Researcher: The target is a KTSC domain-containing protein from Capnocytophaga: MNANIKMLFFLIKNDKVLICESNLTEFVTLLPDDIRELRGYDYFHREFQKSKYFKFKYNKEYTFQKIVYK

The starting binder is an antibody Fv: VH: QVQLLQSGAELVRPGSSVKISCKASGYTFDFNFFHWVKQRPGQGLEWIGQISADRGTIHYNGNFRDKATLTADKSSSTAYMHLSSLTSEDSAVYFCARQDVLTGAAAYWGQGTLVTVSA VL: DIQMTQSPASLSVSVGETVTITCRASENINGVLIWYQQKQGKSPQLLVYATDNLADGVPSRFSGSGSGTQYSLKINSLQSEDFGSYYCQHRLSGQSTFGAGTKLEIK

Predicted starting complex, target first:
Amino acid sequence: MNANIKMLFFLIKNDKVLICESNLTEFVTLLPDDIRELRGYDYFHREFQKSKYFKFKYNKEYTFQKIVYK
Amino acid sequence: QVQLLQSGAELVRPGSSVKISCKASGYTFDFNFFHWVKQRPGQGLEWIGQISADRGTIHYNGNFRDKATLTADKSSSTAYMHLSSLTSEDSAVYFCARQDVLTGAAAYWGQGTLVTVSA
Amino acid sequence: DIQMTQSPASLSVSVGETVTITCRASENINGVLIWYQQKQGKSPQLLVYATDNLADGVPSRFSGSGSGTQYSLKINSLQSEDFGSYYCQHRLSGQSTFGAGTKLEIK
């Protein structure tokens, strides 16, 4: 595994991980179009400052999670 | 800074077609969507459709599905809109706009392309 | 299709007044509401996105609010450069509709 990974970002729908990336910018650029058309990096950065787990405001079927390694 | 430059004005006959280009310059990656908007003289804005430049996914306003065809060339950062079977109802200014990745909103607008359909 | 009912269609007001423009969506759009300003002969300019986020460079006298089907743009202490047309727009699942617009004129 890459020893420099300190966090992972996940998009989850129907209990399945759709996207997993270690970089938030890359994570946002890979999101499905029905997410990307509504909000950009500033929304996800702000939401992940508040919580490690949140549902997408505009479609609660999408769940976002980050895992931070210590 | 992103700039959008649209192709020049068109004066055309009914029944013909035109292709409008919208070139983005000033960097970076691609980003989500180009949008196209119609505005007839003295009228409001009407959304035509959108194209995801990196994936090619296209959505149209149903009123334009048989009128407009959207394409994009990612390597040149250019979006195109083809308008077919032109009538006087198609005489308008056509704008392109591009979505900002940071905000997710259409922050960048082209200067508009005037299309005049005249018998 | 979601319809956007924007009001008023026009306003005649003086510099320094406070203005409110409203948009009503035919169904819940969950805060996906955008406001644009358009000066005569110019391209639209983004003012507000996702209900209440000011675009970069937009003066703080502009503010957006609302939820569900009801949304507003407020301009406090109107300046001479604020005259023009204003449009709301929703975006949802690959579809979008503009409101009919509000023309803001000098009284």
């Amino acid at each position: 595994m890459n020893a420099n990974i300190k966090m992972l970002f996940f998009l989850i729908k129907n209990d399945k991980v759709l996207i997993c990336e270690s970089n938030l910018t890359e994570f946002v650029t890979l999101l499905p179009d029905d997410i990307r058309e509504l909000r950009g990096y500033d929304y996800f950065h702000r939401e992940f400052q508040k919580s490690k787990y949140f549902k997408f405001k505009y479609n609660k079927e999408y769940t976002f999670q980050k895992i931070v390694y210590k | 800074q992103v700039q959008l430059l649209q192709s020049g004005a068109e004066l055309v006959r009914p029944g013909s077609s035109v292709k409008i280009s919208c070139k983005a310059s000033g960097y970076t990656f691609d980003f989500n969507f180009f949008h196209w908007v119609k505005q007839r003289p003295g009228q409001g804005l009407e959304w035509i459709g959108q194209i995801s430049a990196d994936r090619g996914t296209i959505h149209y306003n149903g009123n334009f599905r048989d009128k407009a065809t959207l394409t994009a060339d990612k390597s040149s950062s250019t979006a195109y809109m083809h308008l077919s079977s032109l009538t006087s109802e198609d005489s308008a200014v056509y704008f392109c706009a591009r979505q900002d990745v940071l905000t997710g909103a259409a922050a960048y607008w082209g200067q508009g392309t005037l299309v005049t359909v005249s018998a | 299709d979601i319809q956007m009912t924007q009001s008023p269609a026009s306003l005649s007001v003086s510099v320094g007044e406070t203005v409110t423009i409203t948009c009503r969506a035919s169904e819940n759009i969950n805060g996906v509401l955008i406001w644009y300003q358009q000066k005569q002969g110019k391209s639209p300019q983004l003012l507000v996105y996702a209900t209440d986020n000011l675009a970069d460079g937009v003066p703080s006298r502009f503010s957006g609010s609302g939820s569900g089907t009801q949304y507003s743009l407020k301009i406090n202490s109107l300046q001479s450069e604020d005259f023009g047309s204003y449009y709301c727009q929703h975006r949802l699942s690959g579809q979008s509709t503009f409101g009919a617009g509000t023309k803001l004129e000098i009284k």

Where do they meet?

Modeller: On a largely helical surface, where the heavy-chain loops meet target residues Asp33, Arg36, Glu37, Tyr41 and Asp42, and the light chain covers Glu37, Leu38, Arg39 and Tyr58. Binder residues carry H: or L: for heavy or light chain, target residues have no prefix, and numbering is sequential along each chain. Every structure and binding effect here is computed, not measured.

Researcher: Is binding lower or higher with leucine in place of H:Arg55, valine in place of H:Thr103 and aspartate in place of L:Tyr49?

Modeller: Far lower, by prediction, than for the parent, meaning the best design so far. H:Arg55 forms a salt bridge with Asp33 and hydrogen bonds to the Leu30 and Leu31 backbone, which leucine cannot do. L:Tyr49 bonds to Asp42, which aspartate might repel. The variant has no reliable pose, so both explanations are inferences.

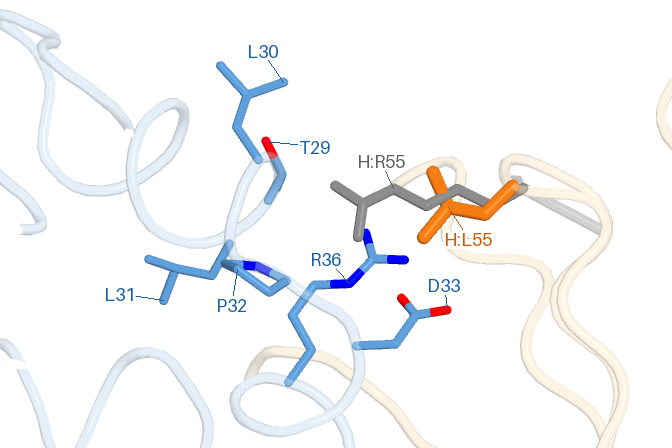
Leucine (new, orange) in place of H:Arg55 (old, gray), overlaid on the parent's pose beside target residues Leu30, Leu31, Asp33 and Arg36 (blue). Throughout, dashed lines are the polar contacts of just the one model drawn; the description keeps to bonds found in a majority of the models.

Researcher: Is leucine in place of H:Phe33 likely to hurt the interaction?

Modeller: Yes, the predicted loss is large. The ring in CDR-H1 rests against Asp33, Arg36 and Glu37, whereas leucine reaches only Glu37, and packing elsewhere against Arg39 and Asp42 is lost. A broad aromatic face seems to suit this helix.

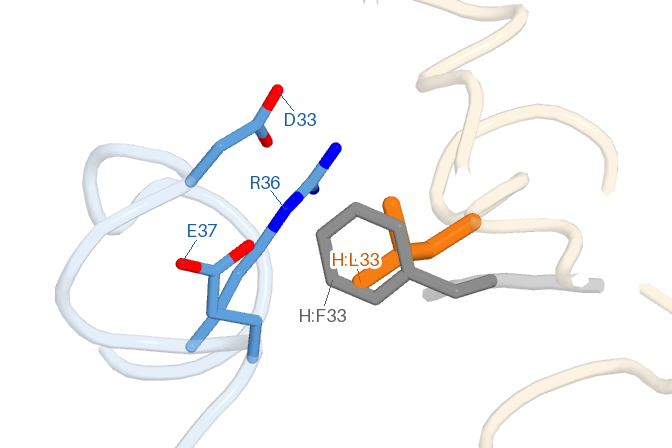
Leucine in place of H:Phe33, with Asp33, Arg36 and Glu37.

Researcher: Would methionine in place of L:Asn53 make binding worse or better?

Modeller: Neither, as modelled, so the parent stays. This CDR-L2 asparagine only grazes Arg39 and Arg46, and methionine is similarly peripheral beside Asp42 and Arg46.

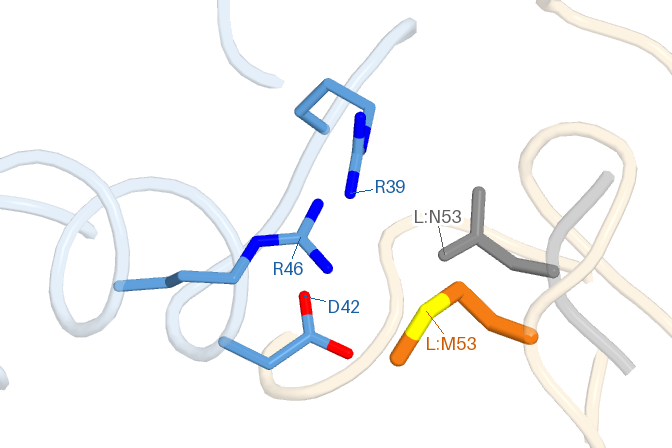
Methionine in place of L:Asn53, with Arg39, Asp42 and Arg46.

Researcher: Categorise isoleucine in place of both H:Gly104 and L:Asn30, with tyrosine in place of L:Arg91.

Modeller: Strongly affinity-reducing in the prediction, with no trustworthy pose. In the parent, L:Asn30 and L:Arg91 bond to the backbone of Lys57 and Glu37, respectively. Those bonds may go, and isoleucine may crowd the Glu37 to Gly40 stretch that H:Gly104 skims.

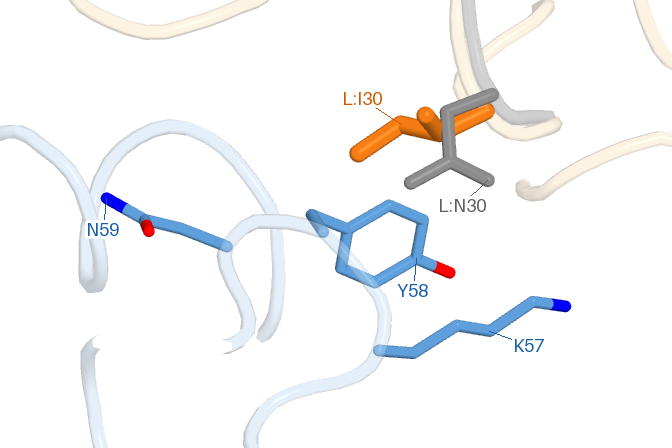
Isoleucine in place of L:Asn30, overlaid on the parent's pose near Lys57, Tyr58 and Asn59.

Researcher: With glycine in place of H:Asp54, asparagine in place of L:Gly31 and proline in place of L:Ala50, is the complex more or less stable?

Modeller: Much less stable, as computed. Glycine cannot keep the salt bridge from H:Asp54 to Arg36, and proline might distort the loop where L:Ala50 meets Arg39. L:Gly31 has no steady contact to lose. Without a dependable pose, the cause stays open.

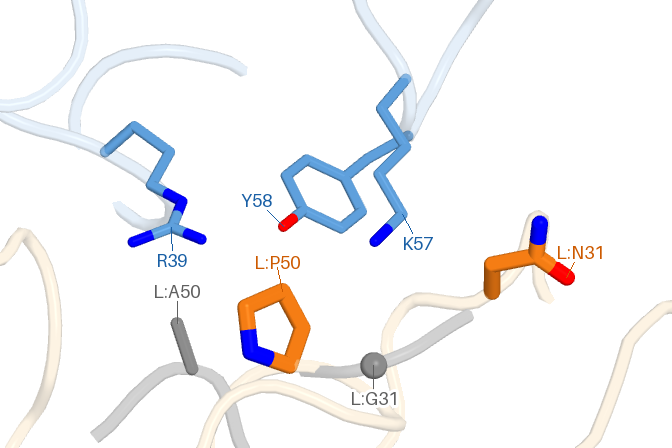
Proline in place of L:Ala50 and asparagine in place of L:Gly31, with Arg39, Lys57 and Tyr58.

Researcher: Does binding fall or rise with arginine in place of L:Ala50, valine in place of L:Leu92 and alanine in place of L:Gly94?

Modeller: Predicted binding falls. The arginine reaches Tyr58 but brings positive charge close to Arg39, a plausible cost. Valine loses a faint touch on Glu37, while alanine keeps the backbone bond there. CDR-H3 also loses backbone bonds to Arg36 and Tyr41.

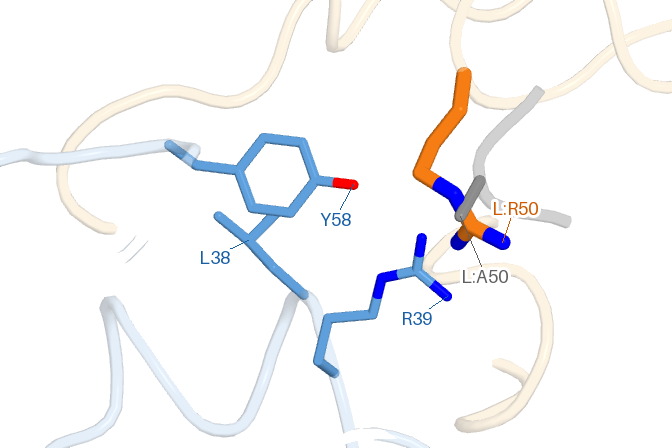
Arginine in place of L:Ala50, with Leu38, Arg39 and Tyr58.

Researcher: Is aspartate in place of H:Thr57 likely to hurt?

Modeller: Yes, severely, according to the prediction, which cannot place the variant reliably. This CDR-H2 threonine hydrogen-bonds to Asp33, so aspartate probably replaces a hydrogen-bond donor with a repelling negative charge.

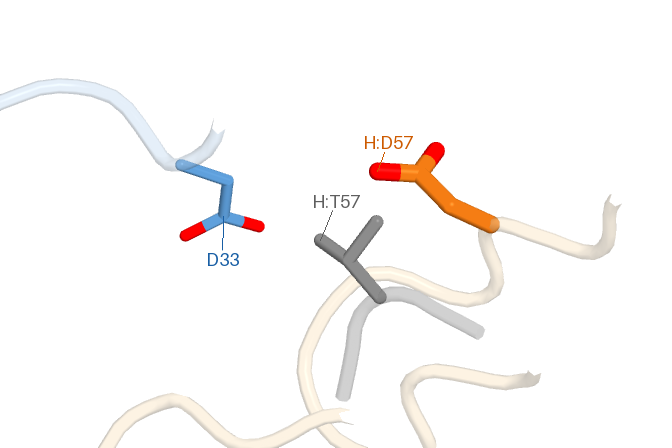
Aspartate in place of H:Thr57, with Asp33.

Researcher: Would tyrosine in place of H:Asn32, asparagine in place of H:Phe33 and leucine in place of H:Thr103 be worse or better?

Modeller: Far worse for predicted binding, and no clear pose emerges. H:Asn32 and H:Thr103 have little target contact in the parent. Losing the H:Phe33 ring is the natural suspect, given the earlier leucine result, but this round does not isolate it.

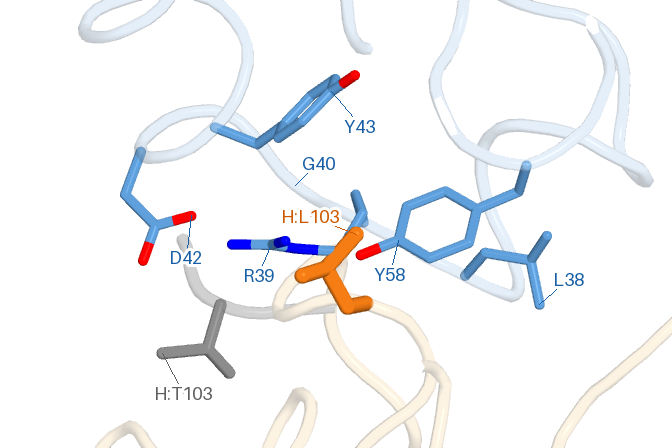
Leucine in place of H:Thr103, overlaid on the parent's pose near Arg39, Gly40 and Asp42.

Researcher: How do you classify isoleucine in place of H:Asn32, serine in place of L:Asn30 and asparagine in place of L:Gly94?

Modeller: As sharply reducing computed affinity. The isoleucine makes no steady contact, and the serine still bonds to Lys57 while meeting Tyr58. L:Asn94 loses the backbone bond to Glu37 that glycine and alanine both make, so CDR-L3 may need a small residue there. The bond from H:Ser52 to Arg36 also goes.

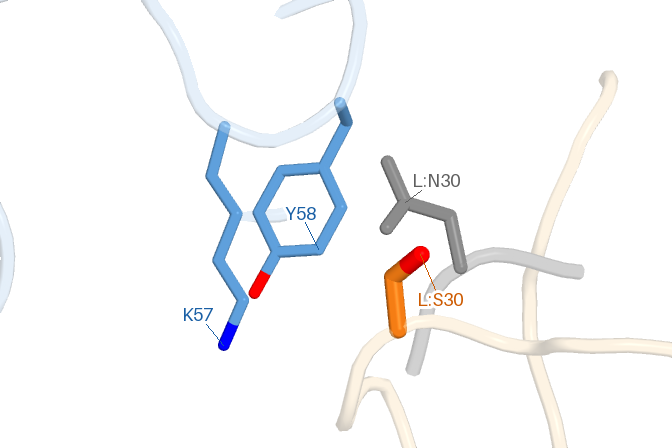
Serine in place of L:Asn30, with Lys57 and Tyr58.

Researcher: Is the complex more or less stable with arginine in place of H:Thr103, glutamine in place of H:Ala105 and lysine in place of L:Arg91?

Modeller: More stable, as predicted, and all three edits enter the parent. Where L:Arg91 bonds to the backbone of Glu37, lysine pairs with its charge. The heavy-chain replacements hardly meet the target, though their loop shifts contacts: H:Val101 trades its Tyr41 backbone bond for packing against Arg36, and H:Leu102 reaches Thr25. The salt bridge may help, but no single edit can take the credit.

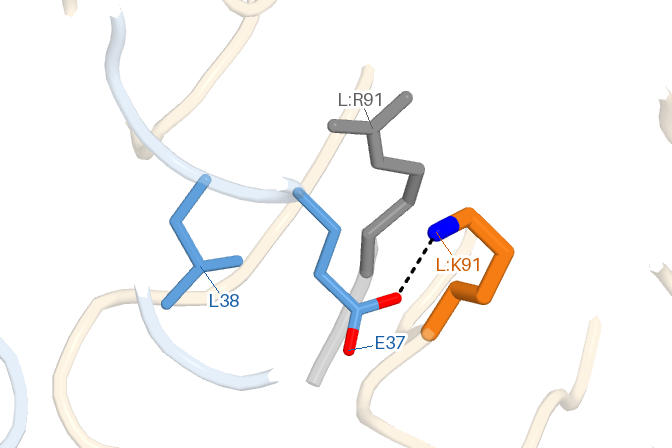
Lysine in place of L:Arg91, with Glu37 and Leu38.

Researcher: Is binding lower or higher with arginine in place of both H:Ser52 and L:Gly31, and methionine in place of H:Arg55?

Modeller: Far lower in the model, with no settled pose. Methionine cannot reproduce the salt bridge to Asp33 or the backbone bonds from Thr29 to Leu31. Arginine may also be too bulky where H:Ser52 brushes Asp33 and Arg36, or where L:Gly31 brushes Tyr58.

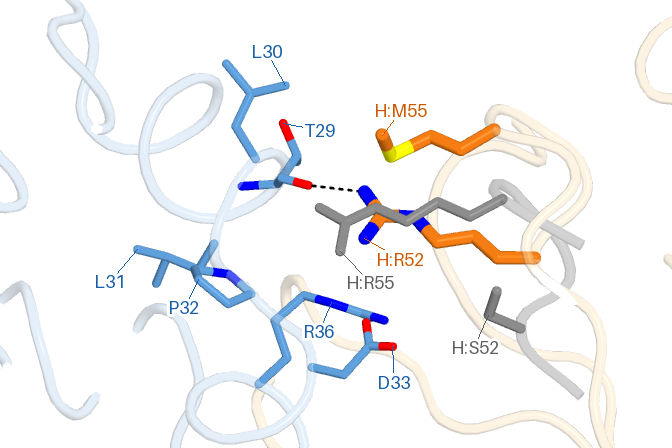
Methionine in place of H:Arg55 and arginine in place of H:Ser52, with Leu30, Leu31, Asp33 and Arg36.

Researcher: Would valine in place of H:Arg55, lysine in place of H:Arg103 and leucine in place of L:Ala50 hurt?

Modeller: Yes, a large loss is expected, and the pose is uncertain. H:Arg103 only grazes Gy40's position, while L:Ala50 now lies against Tyr58, where leucine might not fit. Every round replacing H:Arg55 so far fares badly, suggesting its polar contacts matter, though other edits always accompany it.

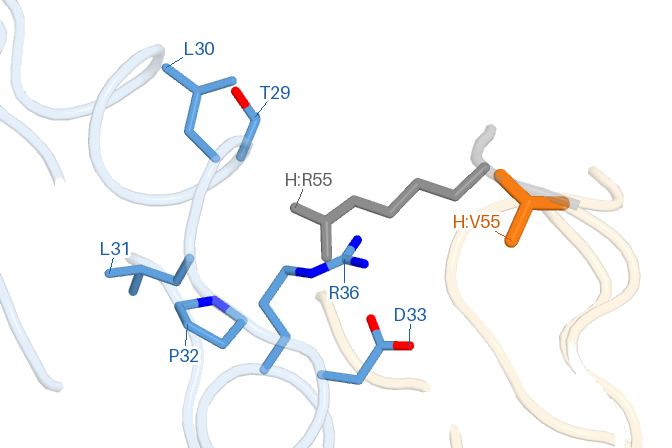
Valine in place of H:Arg55, overlaid on the parent's pose near Leu30, Leu31, Asp33 and Arg36.

Researcher: Is binding worse or better with tyrosine in place of H:Val101, asparagine in place of L:Lys91 and lysine in place of L:Ser93?

Modeller: Much worse, as modelled. Tyrosine gains packing and a backbone bond with Tyr41, and L:Lys93 keeps the backbone bond to Glu37. However, asparagine gives up the Glu37 salt bridge, and H:Leu102 leaves Thr25, Val28 and Thr29 for Tyr41. The losses may outweigh the gains.

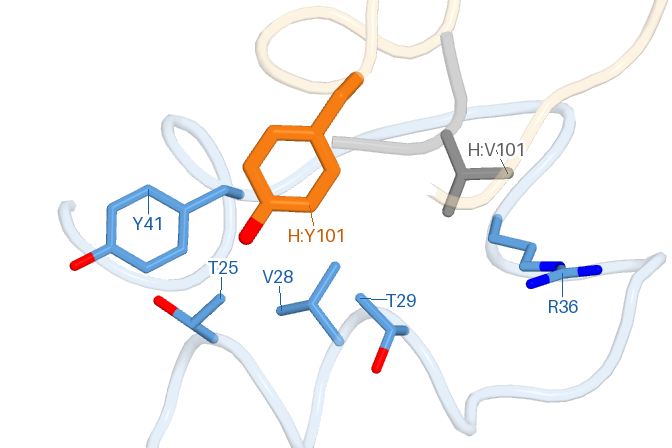
Tyrosine in place of H:Val101, with Thr25, Val28, Arg36 and Tyr41.

Researcher: Categorise leucine in place of both H:Asp54 and L:Gly31, with phenylalanine in place of H:Val101.

Modeller: Affinity-reducing, by prediction. Phenylalanine settles against Thr25, Val28 and Tyr41, and L:Leu31 meets Lys57. But H:Leu54 cannot form the salt bridge to Arg36, and H:Arg55 stops packing there, so the weaker hold on Arg36 may be responsible.

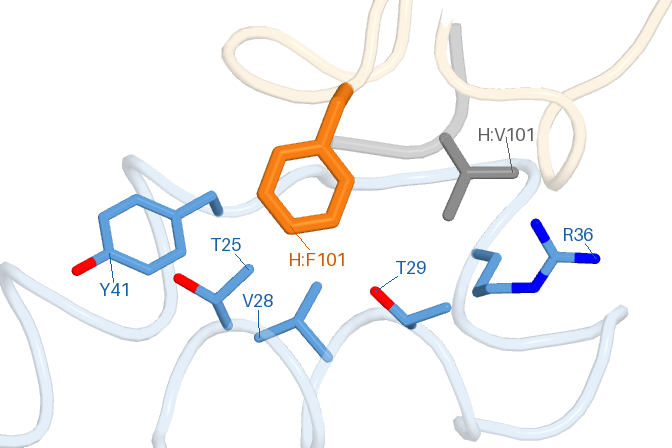
Phenylalanine in place of H:Val101, with Thr25, Val28, Arg36 and Tyr41.

Researcher: With only phenylalanine in place of H:Val101, is the complex more or less stable?

Modeller: More stable, as computed, and this becomes the parent. Valine leans on Arg36, whereas the ring spans Thr25, Val28 and Tyr41, probably burying more nonpolar surface even as H:Leu102 withdraws from that patch. The backbone bond to Tyr41 returns. The previous round's loss therefore points to one or both leucine edits.

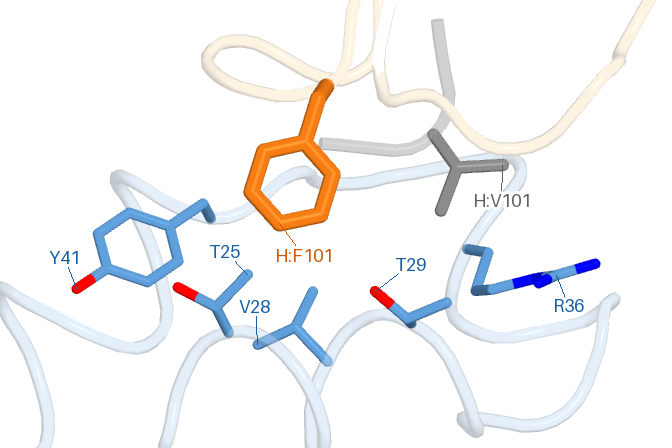
Phenylalanine in place of H:Val101, with Thr25, Val28, Thr29, Arg36 and Tyr41.

Researcher: Is binding lower or higher with asparagine in place of H:Phe31, lysine in place of H:Leu102 and serine in place of L:Leu92?

Modeller: Neither; the prediction is essentially unchanged, and the parent stays. Asparagine sheds the ring's packing against Val28, Thr29 and Arg36, perhaps offset by gains elsewhere, such as L:Asn53 bonding to Arg46. Lysine keeps the backbone bonds to Tyr41 and Asp42, and serine remains peripheral.

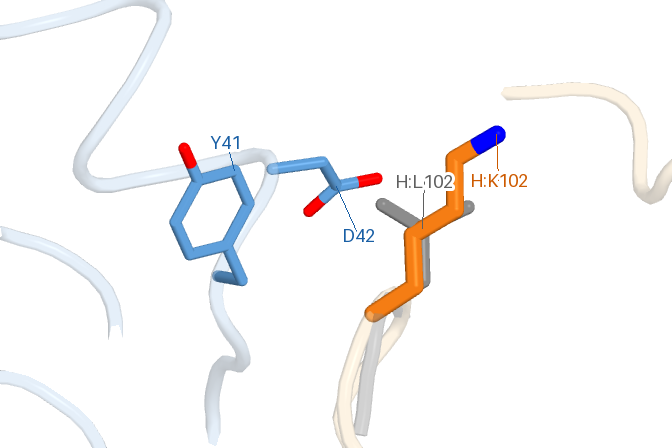
Lysine in place of H:Leu102, with Tyr41 and Asp42.

Researcher: Are asparagine in place of H:Phe31, valine in place of L:Asn30 and glutamine in place of L:Asn53 likely to hurt?

Modeller: No, they are predicted to help, and all are carried forward. H:Asn31 exchanges packing for a hydrogen bond to the Arg36 backbone, the longer L:Gln53 bonds to Arg46, and L:Val30 only brushes Tyr58. H:Ser52 also regains its Arg36 bond. These polar contacts may explain the gain, but the edits cannot be separated.

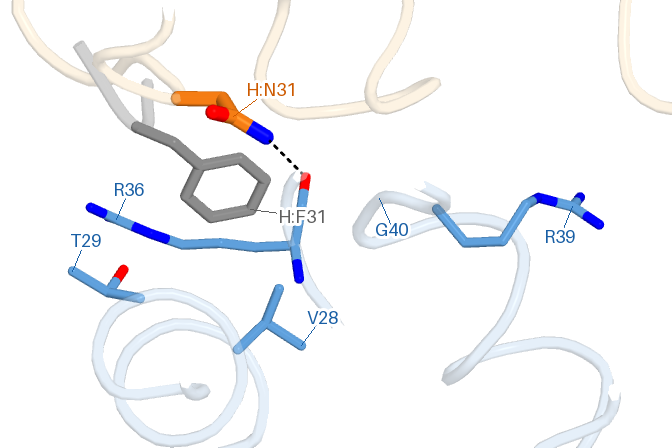
Asparagine in place of H:Phe31, with Val28, Thr29 and Arg36.

Researcher: Would asparagine in place of L:Val32 make binding worse or better?

Modeller: Worse, in the prediction. This CDR-L1 valine nestles against Leu38 and Tyr58. Asparagine keeps Tyr58 and bonds to Arg39 but loses Leu38, while L:Gln53 loses its Arg46 bond. Nonpolar packing seems worth more here than the new hydrogen bond.

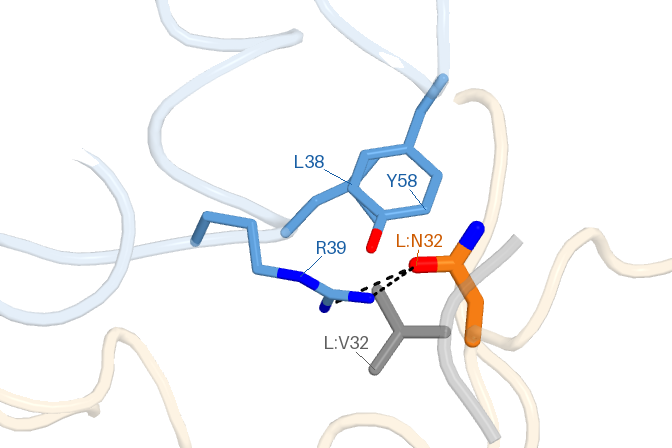
Asparagine in place of L:Val32, with Leu38, Arg39 and Tyr58.

Researcher: Which design is best overall?

Modeller: The one carrying H:Asn31, H:Phe101, H:Arg103, H:Gln105, L:Val30, L:Gln53 and L:Lys91, which has a confidently modelled interface and is predicted to bind far better than the start: VH: QVQLLQSGAELVRPGSSVKISCKASGYTFDNNFFHWVKQRPGQGLEWIGQISADRGTIHYNGNFRDKATLTADKSSSTAYMHLSSLTSEDSAVYFCARQDFLRGQAAYWGQGTLVTVSA VL: DIQMTQSPASLSVSVGETVTITCRASENIVGVLIWYQQKQGKSPQLLVYATDQLADGVPSRFSGSGSGTQYSLKINSLQSEDFGSYYCQHKLSGQSTFGAGTKLEIK

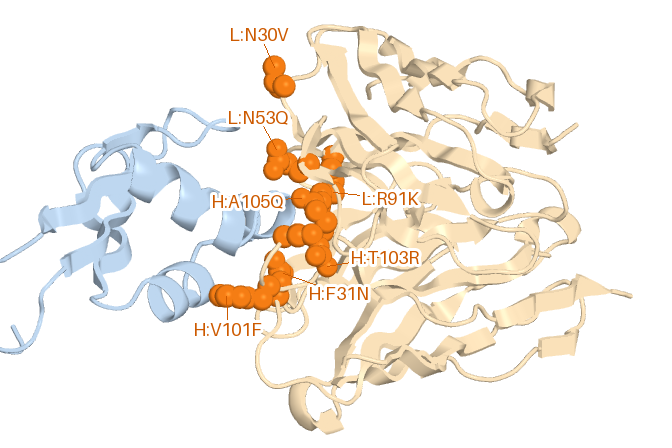
The final complex, with the target pale blue, the binder pale orange and side chains that differ from the start as orange spheres.

Researcher: What does this target want from a binder?

Modeller: The predictions favor aromatic and nonpolar packing around a polar centre. Single edits support H:Phe33 across Asp33, Arg36 and Glu37; H:Phe101 against Thr25, Val28 and Tyr41; L:Val32 against Leu38 and Tyr58; and a neutral hydrogen-bond donor, H:Thr57, beside Asp33.

Combined edits suggest, less firmly, a positive H:Arg55 for Asp33, a negative H:Asp54 for Arg36, amides at H:Asn31 and L:Gln53, and L:Lys91 beside Glu37, although that lysine ends up bonding to the backbone instead of forming a salt bridge. They also favor preserving the backbone bonds from CDR-H3 to Tyr41 and Asp42, and from a small L:Gly94 to Glu37. The changes to avoid are shrinking H:Phe33, making L:Val32 polar, stripping the charged partners, and adding like charge at H:Thr57 or L:Ala50.